An exposed β-strand edge poses a twofold chemical problem: its backbone needs hydrogen-bond partners in the proper register, while the side chains around it need a complementary surface. At this site on phosphopantetheine adenylyltransferase from Ichthyocystis, hydrophobic and charged side chains lie close together, so a binder has to cover the former without stranding the latter.

The target sequence: MDINPNGSGTTPRNRAVYPGTFDPFTCGHEDMVKRGLQLFAHITIAVATQSTAKKNLFTIHERVDMVRKVAGKYPNVDVVEFDGLLVDFMKQSGFNVALRGLRITSDFEYESQMTHINKLLHGSHETLFLIPSEGNQFTSSTAVREISAMGGDIAQFVDPYVADKLKQKMNIRKGK

The starting minibinder, of 71 residues: EDEDEDEDEDEDAFGPLSVLVNFARGTALLFSERSGETVEVSLPELIAMIRAARSSASFRRRFRRAVRRRR

Backbone model:
């Protein structure tokens, strides 16, 4: 399906970038990839080396490893890391579409305000917002990290491989 | 005049929705991933639709009405 019906065959419609910190990669992120593959022939998951948060729970190598382990089951997905601004990465790599999840509540208003402030700096790329289906709210990395730090059960929110990495990381932090 | 009436139609028949936004141009293409139906709106119109909607169900109803109005 051509998701840009107003575009011509000159608009790259076969690939999109899915950017994030993925600290860690969750079932919500995996759901985004699965839905994205219904719309694009190829998805590149782009892992930011630094987040806007003060510190990451996992190193960049750990985050990329977990993303590759979980998303490696999909043949049309690759995983890369990037530094700096997403728009610069997109220009350098030739991406014209970024994939994002969006809840209907206040999330889009916040994203729109931030983008309006910087739209002259962002260029002409498009963003495809996937709106959650009934009952699926795209589990966030922040929620998973918080539940895990309190000793809560995270099995329903992450791949078992990621759950093991979280348990290992939390045991090290408890020793501190 | 408002869309207070709930449609009795199956929300699953409409399927997941997505929105392709071009912030530089100020345009948005709303579309059903299942049916392929689309509606083009301005970015201000999209923001107004989101502000008026209190749920994903309400947003889906507004999208369906917008599709019907194009006819």
């Amino acid at each position: 399906m051509d998701i840009n019906p107003n575009g011509s065959g000159t608009t790259p419609r076969n690939r999109a970038v899915y950017p994030g910190t993925f600290d860690p990669f969750t079932c919500g992120h995996e759901d985004m990839v699965k839905r994205g593959l219904q719309l694009f022939a190829h998805i590149t998951i782009a892992v930011a080396t630094q987040s806007t948060a003060k510190k990451n729970l996992f190193t960049i190598h750990e985050r990329v490893d977990m993303v590759r382990k979980v998303a490696g089951k999909y043949p049309n997905v690759d995983v890369v890391e990037f530094d700096g601004l997403l728009v610069d990465f997109m220009k350098q790599s030739g991406f014209n579409v970024a994939l994002r999840g969006l809840r209907i509540t206040s999330d889009f208003e916040y994203e729109s305000q931030m983008t309006h402030i910087n739209k002259l700096l962002h260029g002409s790329h498009e963003t495809l917002f996937l709106i959650p289906s009934e009952g699926n709210q795209f589990t966030s990395s922040t929620a998973v990290r918080e539940i895990s730090a309190m000793g809560g059960d995270i099995a329903q929110f992450v791949d078992p491989y990621v759950a093991d990495k979280l348990k290992q990381k939390m045991n090290i932090r408890k020793g501190k | 005049e408002d869309e207070d009436e709930d449609e009795d139609e199956d929300e699953d028949a409409f399927g997941p929705l997505s929105v392709l936004v071009n912030f530089a141009r100020g345009t948005a293409l709303l579309f059903s991933e299942r049916s392929g139906e689309t509606v083009e709106v301005s970015l201000p119109e999209l923001i107004a639709m989101i502000r008026a909607a209190r749920s994903s169900a309400s947003f889906r109803r507004r999208f369906r009405r917008a599709v019907r109005r194009r006819r």

Every structure and outcome here was computed, and no affinity was measured.

In the starting model, the binder's first strand paired with the target's edge, with binder Leu17, Val19 and Val21 making backbone hydrogen bonds to target Ile131, Phe129 and Thr127, respectively. Each mutant was made from, and compared with, the best design so far, called the reference.

## Mutant 1: Glu33Lys, Arg51Ala

The Glu33Lys, Arg51Ala mutant was dropped, as it was predicted to bind far worse. In a binder loop, Glu33 had formed a salt bridge with target Arg35 and rested against target Leu39. The mutant bound in a different pose, with Lys33 hydrogen-bonded to the backbone of target Asn118. Position 51, in the second helix, made no steady contact before or after. Charge reversal beside target Arg35 was a plausible cause, though it was not tested alone.

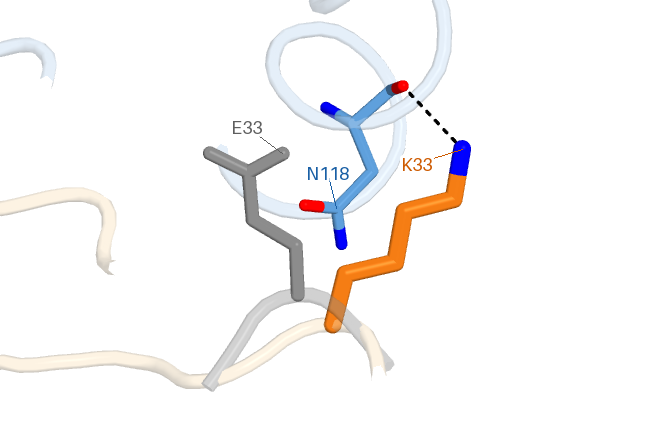
Glu33Lys near target Asn118, with the old binder laid onto the new pose, the old side chain gray, the new one orange and the target blue. Throughout, dashed lines are the polar contacts of just the one model drawn; only those that persist from model to model count as bonds in the text.

## Mutant 2: Phe23Tyr, Leu46Asp, Arg51Gln

Against the starting reference, Phe23Tyr, Leu46Asp and Arg51Gln sharply lowered predicted affinity. The binder's loop residue Phe23 had lain against target Thr115 and Phe129, but the mutant could not be placed reliably. Neither Leu46 nor Arg51 had steadily touched the target. An aspartate in place of leucine may have destabilized the binder's second helix.

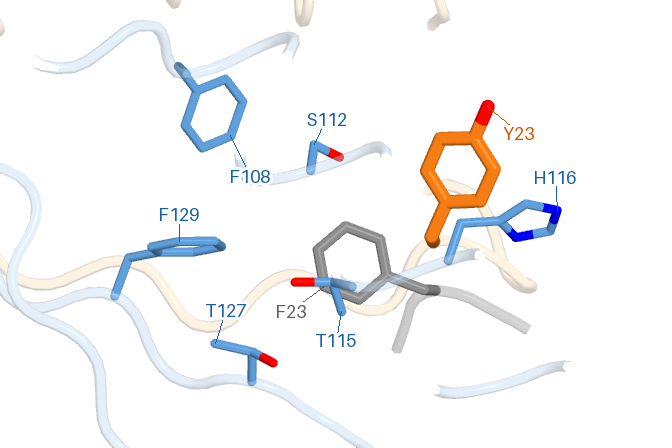
Phe23Tyr among target Phe108, Thr115, His116 and Phe129.

## Mutant 3: Phe23Asn, Phe59Trp

With Phe23Asn and Phe59Trp, modelled affinity fell steeply. Phe59, in the binder's third helix, had nestled against target Ile104 and Ile131. No convincing complex emerged. Asparagine removed hydrophobic surface at one site and tryptophan added bulk at the other, and either could have spoiled the fit.

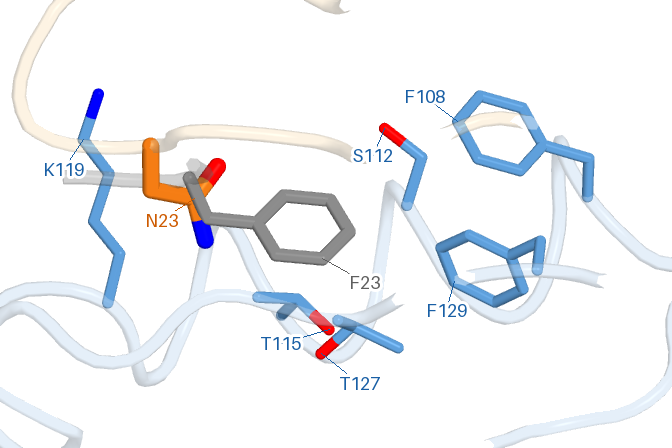
Phe23Asn laid onto the earlier pose, near target Phe108, Thr115 and Phe129.

## Mutant 4: Ser18Asn, Glu33Leu

The Ser18Asn, Glu33Leu mutant was a keeper, predicted to bind better, and became the reference. In the first strand, Ser18 had touched target Leu128 and Leu130; Asn18 kept the Leu130 contact and hydrogen-bonded to target Arg35. Leu33 gave up the salt bridge and lay against target Gln38 and Leu39. The mutations may have been complementary, with asparagine supplying the arginine a polar partner while leucine covered the neighbouring helix surface. Binder Leu17 and Val19 also gained packing contacts with target Ile131.

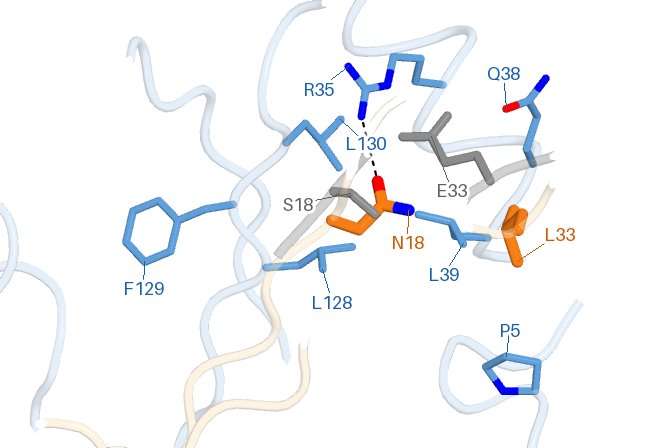
Ser18Asn and Glu33Leu with target Arg35, Gln38, Leu39 and Leu130.

## Mutant 5: Leu17Met, Phe23Tyr

Relative to that reference, Leu17Met and Phe23Tyr raised predicted affinity, and both were carried forward. Met17 preserved the leucine's backbone hydrogen bonds to target Arg35 and Ile131, along with its packing against Ile131. The ring at binder position 23, by now beside target Leu121, reached target His122 as well once it became tyrosine. That wider contact may have helped, although methionine could have contributed. Tyrosine here was thus unlikely to be the whole explanation for mutant 2.

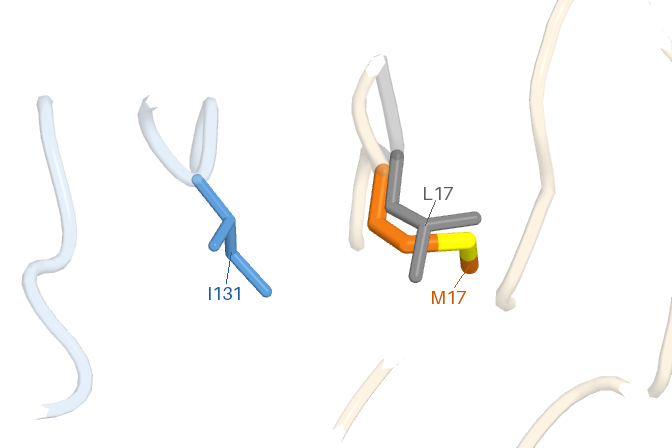
Leu17Met beside target Ile131.

## Mutant 6: Leu20Ile, Arg51Asp

With Leu20Ile and Arg51Asp, computed affinity plunged. In the reference, first-strand Leu20 had contacted target Ile3, Glu126 and Leu128, while Arg51 had come to lie against target Tyr110, with a backbone hydrogen bond to it. The mutant had no dependable binding geometry. Isoleucine branches closer to the backbone and aspartate is a poor helix former, so either mutation might have been responsible.

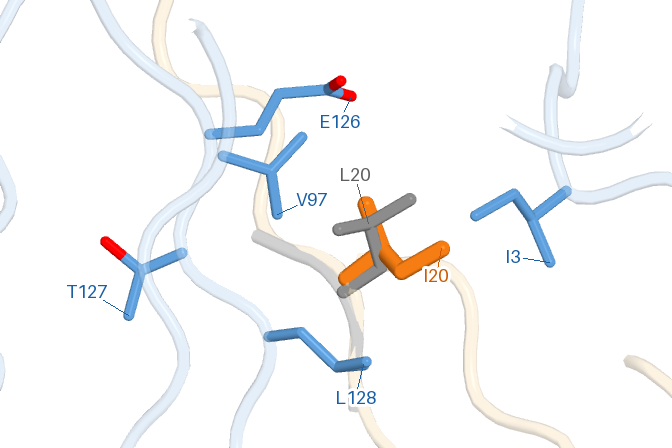
Leu20Ile laid onto the earlier pose, near target Ile3, Glu126 and Leu128.

## Mutant 7: Met17Leu, Tyr23Phe, Leu33Gln

The Met17Leu, Tyr23Phe, Leu33Gln mutant was set aside for weaker predicted binding. Leu17 made the same contacts as methionine, but the ring at position 23 left target Leu121 and His122 for Ser112, Thr115 and His116. Gln33 hydrogen-bonded to target Gln38 and the Arg35 backbone and still touched Leu39, while losing the leucine's packing against target Met1 and Gln38. The new hydrogen bonds apparently did not repay the combined changes.

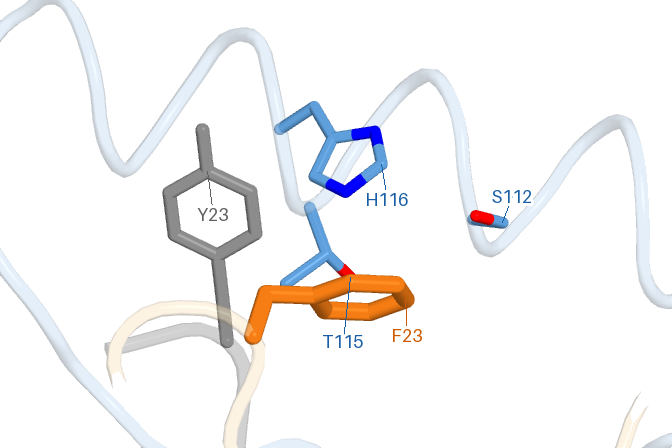
Tyr23Phe with target Ser112, Thr115 and His116, the old binder laid onto the new pose.

## Mutant 8: Leu30Ile, Glu37Leu, Ala66Leu

Compared with the reference, Leu30Ile, Glu37Leu and Ala66Leu raised modelled affinity, and this mutant took its place. The positions lay in the binder's second strand, third strand and third helix, respectively, and none held a steady target contact before or after. The contacts therefore did not explain the gain. A better-stabilized binder fold was one possibility, since isoleucine suits strands and leucines add hydrophobic packing.

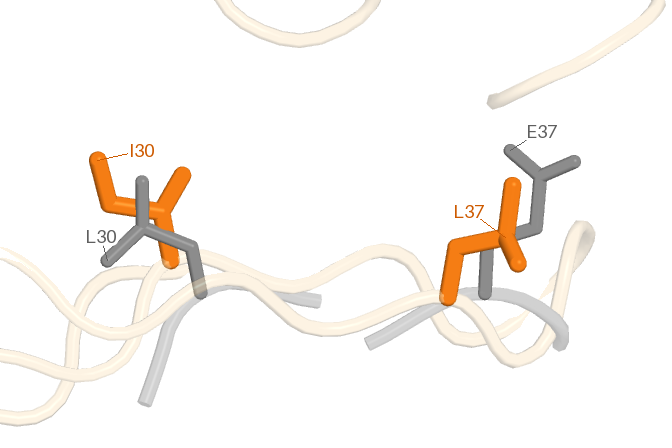
Leu30Ile and Glu37Leu, with no target residue near enough to draw.

## Mutant 9: Val21Pro, Ile47Tyr

With Val21Pro and Ile47Tyr, predicted affinity fell a long way. Pro21 still touched target Phe129, but the valine's backbone hydrogen bond to target Thr127 disappeared, consistent with proline having no amide hydrogen. Binder Leu20 and Asn22 also lost contact with target Glu126. In the second helix, Tyr47 reached target Phe108 and hydrogen-bonded to Ser112, where isoleucine had held no steady contact. Damage to the strand pairing probably outweighed those additions.

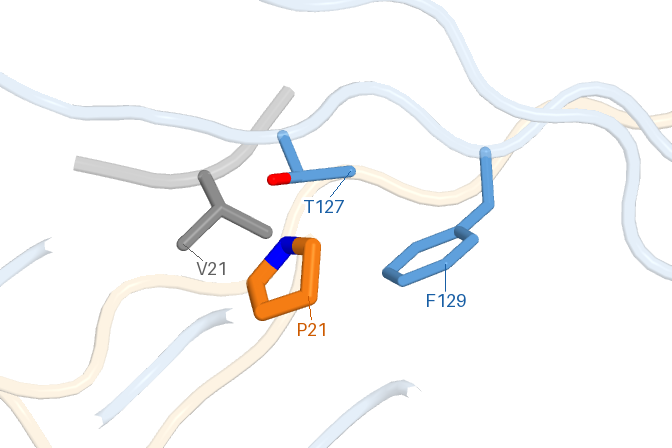
Val21Pro opposite target Thr127 and Phe129.

## Mutant 10: Phe31Lys, Phe59Val

The Phe31Lys, Phe59Val mutant was discarded, with far poorer binding predicted. From the binder's second strand, Phe31 had covered a hydrophobic cluster of target Met1, Ile3, Leu39 and Leu128. The mutant's position was uncertain, but lysine would be expected to bring a charge into that cluster, and valine to leave space beside target Ile104 and Ile131.

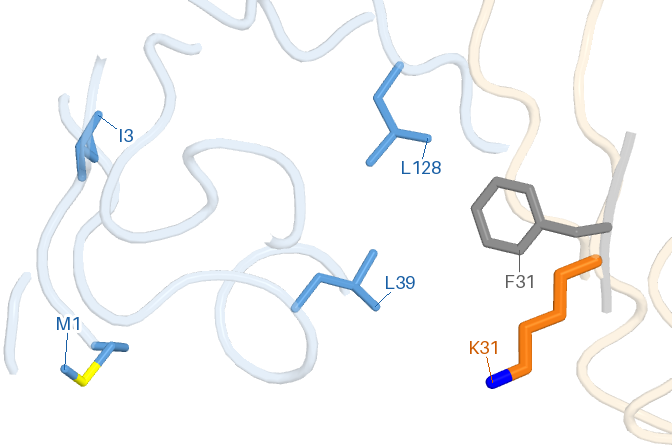
Phe31Lys among target Met1, Ile3, Leu39 and Leu128.

## Mutant 11: Asn18Met, Ile50Leu, Ser55Asn

Against the reference, Asn18Met, Ile50Leu and Ser55Asn lowered computed affinity. Met18 touched target Leu39 and Leu130 but lacked the hydrogen bond to target Arg35, which also lost its bond to the binder's Met17 backbone. Binder Phe31 lost contact with target Leu39. In the second helix, position 50 moved from target Ile104 to Leu102, while loop position 55 only grazed the target either way. Losing the arginine's partners seemed the likeliest cost, though it was not isolated.

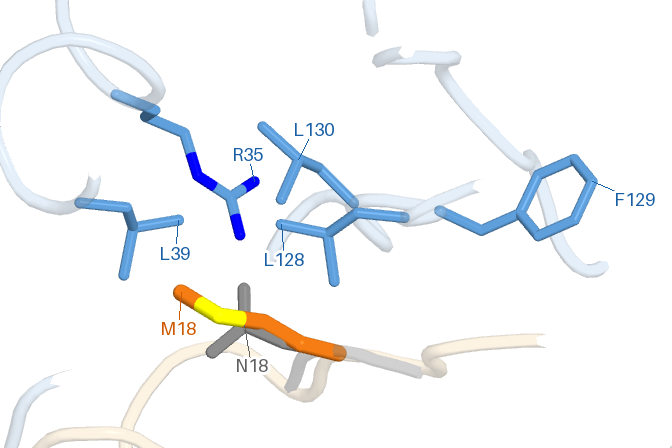
Asn18Met with target Arg35, Leu39 and Leu130.

## Mutant 12: Met17Phe, Asn18Leu

With Met17Phe and Asn18Leu, expected affinity dropped sharply. Both original residues had hydrogen-bonded to target Arg35, Met17 through its backbone. No trustworthy arrangement was found for the mutant. Leucine cannot replace asparagine's side-chain hydrogen bond, and a rigid ring at position 17 may have crowded the pairing at target Ile131.

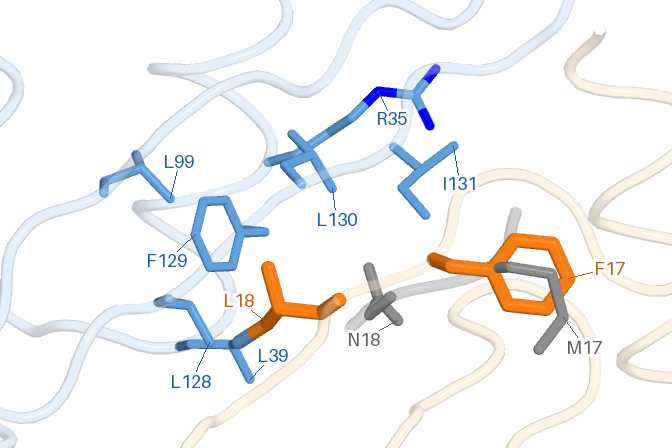
Met17Phe and Asn18Leu near target Arg35, Leu130 and Ile131.

## Mutant 13: Leu20Asn, Phe31Met

The Leu20Asn, Phe31Met mutant was rejected as a much weaker predicted binder. Leu20 and Phe31 had converged on target Leu128 from the binder's first and second strands. Making one polar and the other flexible may have dismantled a shared hydrophobic patch, but the modelled complex was too uncertain to show this.

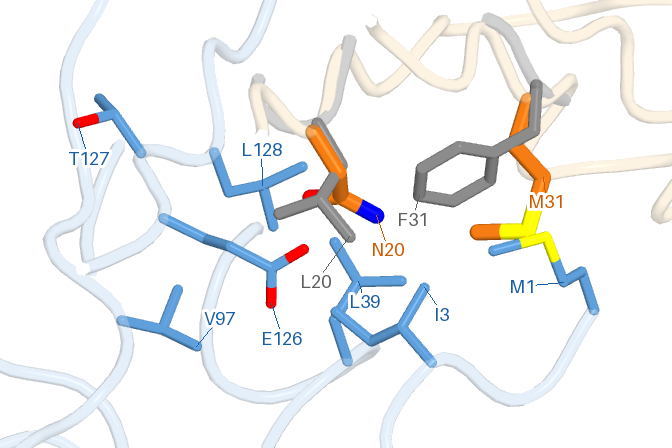
Leu20Asn and Phe31Met laid onto the earlier pose, near target Ile3, Leu39, Glu126 and Leu128.

## Mutant 14: Val19Thr, Phe59Leu

Relative to the reference, Val19Thr and Phe59Leu greatly lowered predicted affinity. Val19 had paired with the backbone of target Phe129, and Phe59 had lain against target Ile104 and Ile131; the new contacts could not be assigned. Threonine keeps valine's shape but may have put a hydroxyl in nonpolar surroundings, while leucine may have underfilled the ring's space.

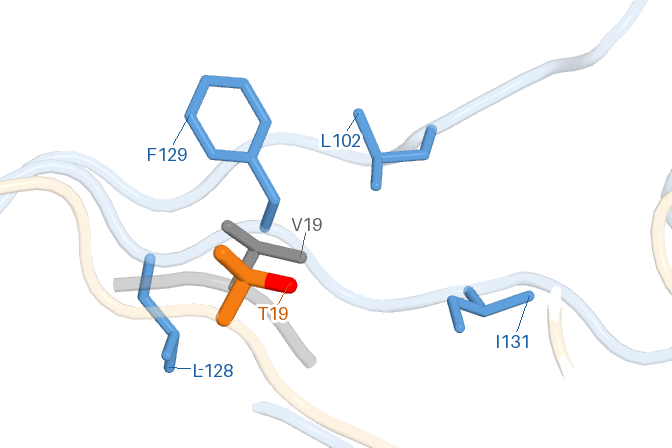
Val19Thr with target Leu102, Phe129 and Ile131.

## Mutant 15: Tyr23Phe, Leu33Gln

With Tyr23Phe and Leu33Gln, modelled affinity fell. The ring at position 23 traded target His122 for Leu121. Gln33 stayed against target Leu39 and added a hydrogen bond to Gln38, but binder Phe31 lost its own contact with that leucine. This echoed mutant 7 with Met17 retained, supporting Tyr23 and Leu33 as a pair without separating their contributions.

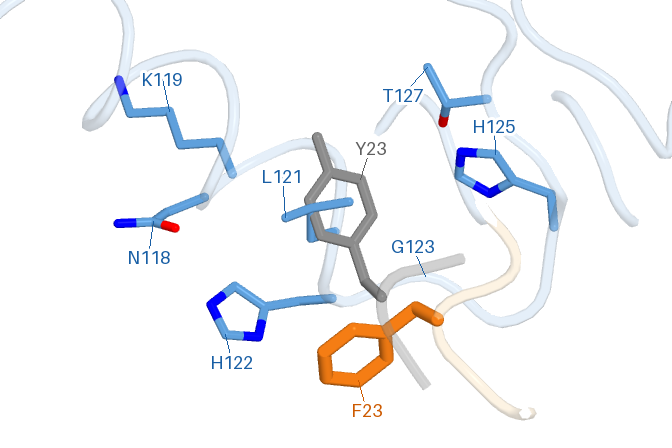
Tyr23Phe near target Asn118, Leu121 and His122.

## Mutant 16: Ala57Ser, Phe59Tyr

The Ala57Ser, Phe59Tyr mutant was dropped, its predicted binding far worse. In the third helix, Ala57 had only brushed target Glu134, and serine held no steady contact. Tyr59 kept target Ile104 but lost Ile131, and the binder shifted, bringing its Leu46 and Ile47 against target Phe108. Binder Ile50 left target Ile104, and binder Ser56 lost its hydrogen bond to the target's Pro132 backbone. The tyrosine hydroxyl was plausibly ill suited to the space between the isoleucines, though serine may have contributed.

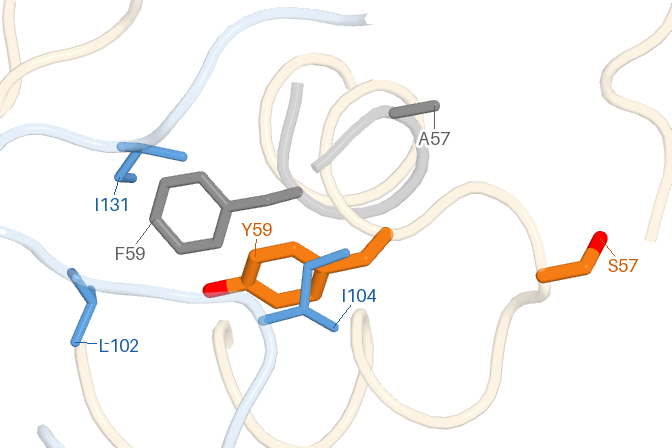
Phe59Tyr and Ala57Ser with target Leu102, Ile104 and Ile131, the old binder laid onto the new pose.

## The resulting design

Mutant 8 was the best overall, predicted to bind far better than the start. It carried Leu17Met, Ser18Asn, Phe23Tyr, Leu30Ile, Glu33Leu, Glu37Leu and Ala66Leu.

Its sequence: EDEDEDEDEDEDAFGPMNVLVNYARGTALIFSLRSGLTVEVSLPELIAMIRAARSSASFRRRFRRLVRRRR

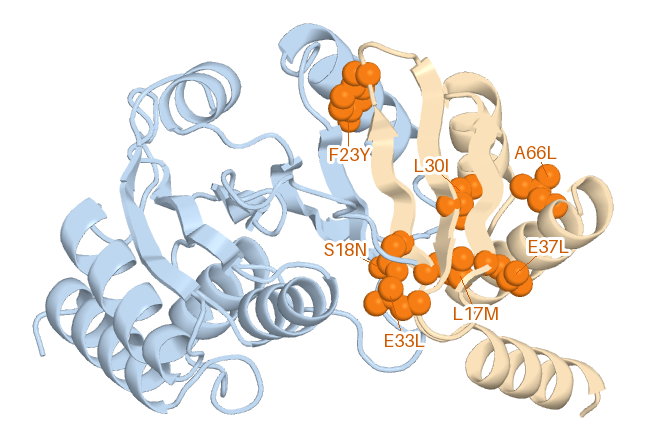
The whole final complex, with the target pale blue, the binder pale orange and side chains that differ from the start as orange spheres.

## What this target wants

Because mutations always came in groups, the preferences at single positions remained inferences. The predictions favored an intact binder strand, with Met17, Val19 and Val21 pairing to target Ile131, Phe129 and Thr127. Hydrophobic side chains flanked it: binder Leu20 and Phe31 around target Leu128, binder Leu33 on target Leu39, and binder Ile50 and Phe59 at target Ile104. They also favored a polar partner for target Arg35, supplied by Asn18, and a tyrosine at binder position 23 beside target His122.

The predictions argued against proline in the pairing strand, lysine at binder position 31 or 33, and nonpolar replacements for Asn18. Glutamine at position 33 added hydrogen bonds but appeared only in weaker mutants. Above all, they favored keeping leucine at position 20 and phenylalanine at 31 and 59, since every mutant that changed one of these, even conservatively, was predicted to bind far worse.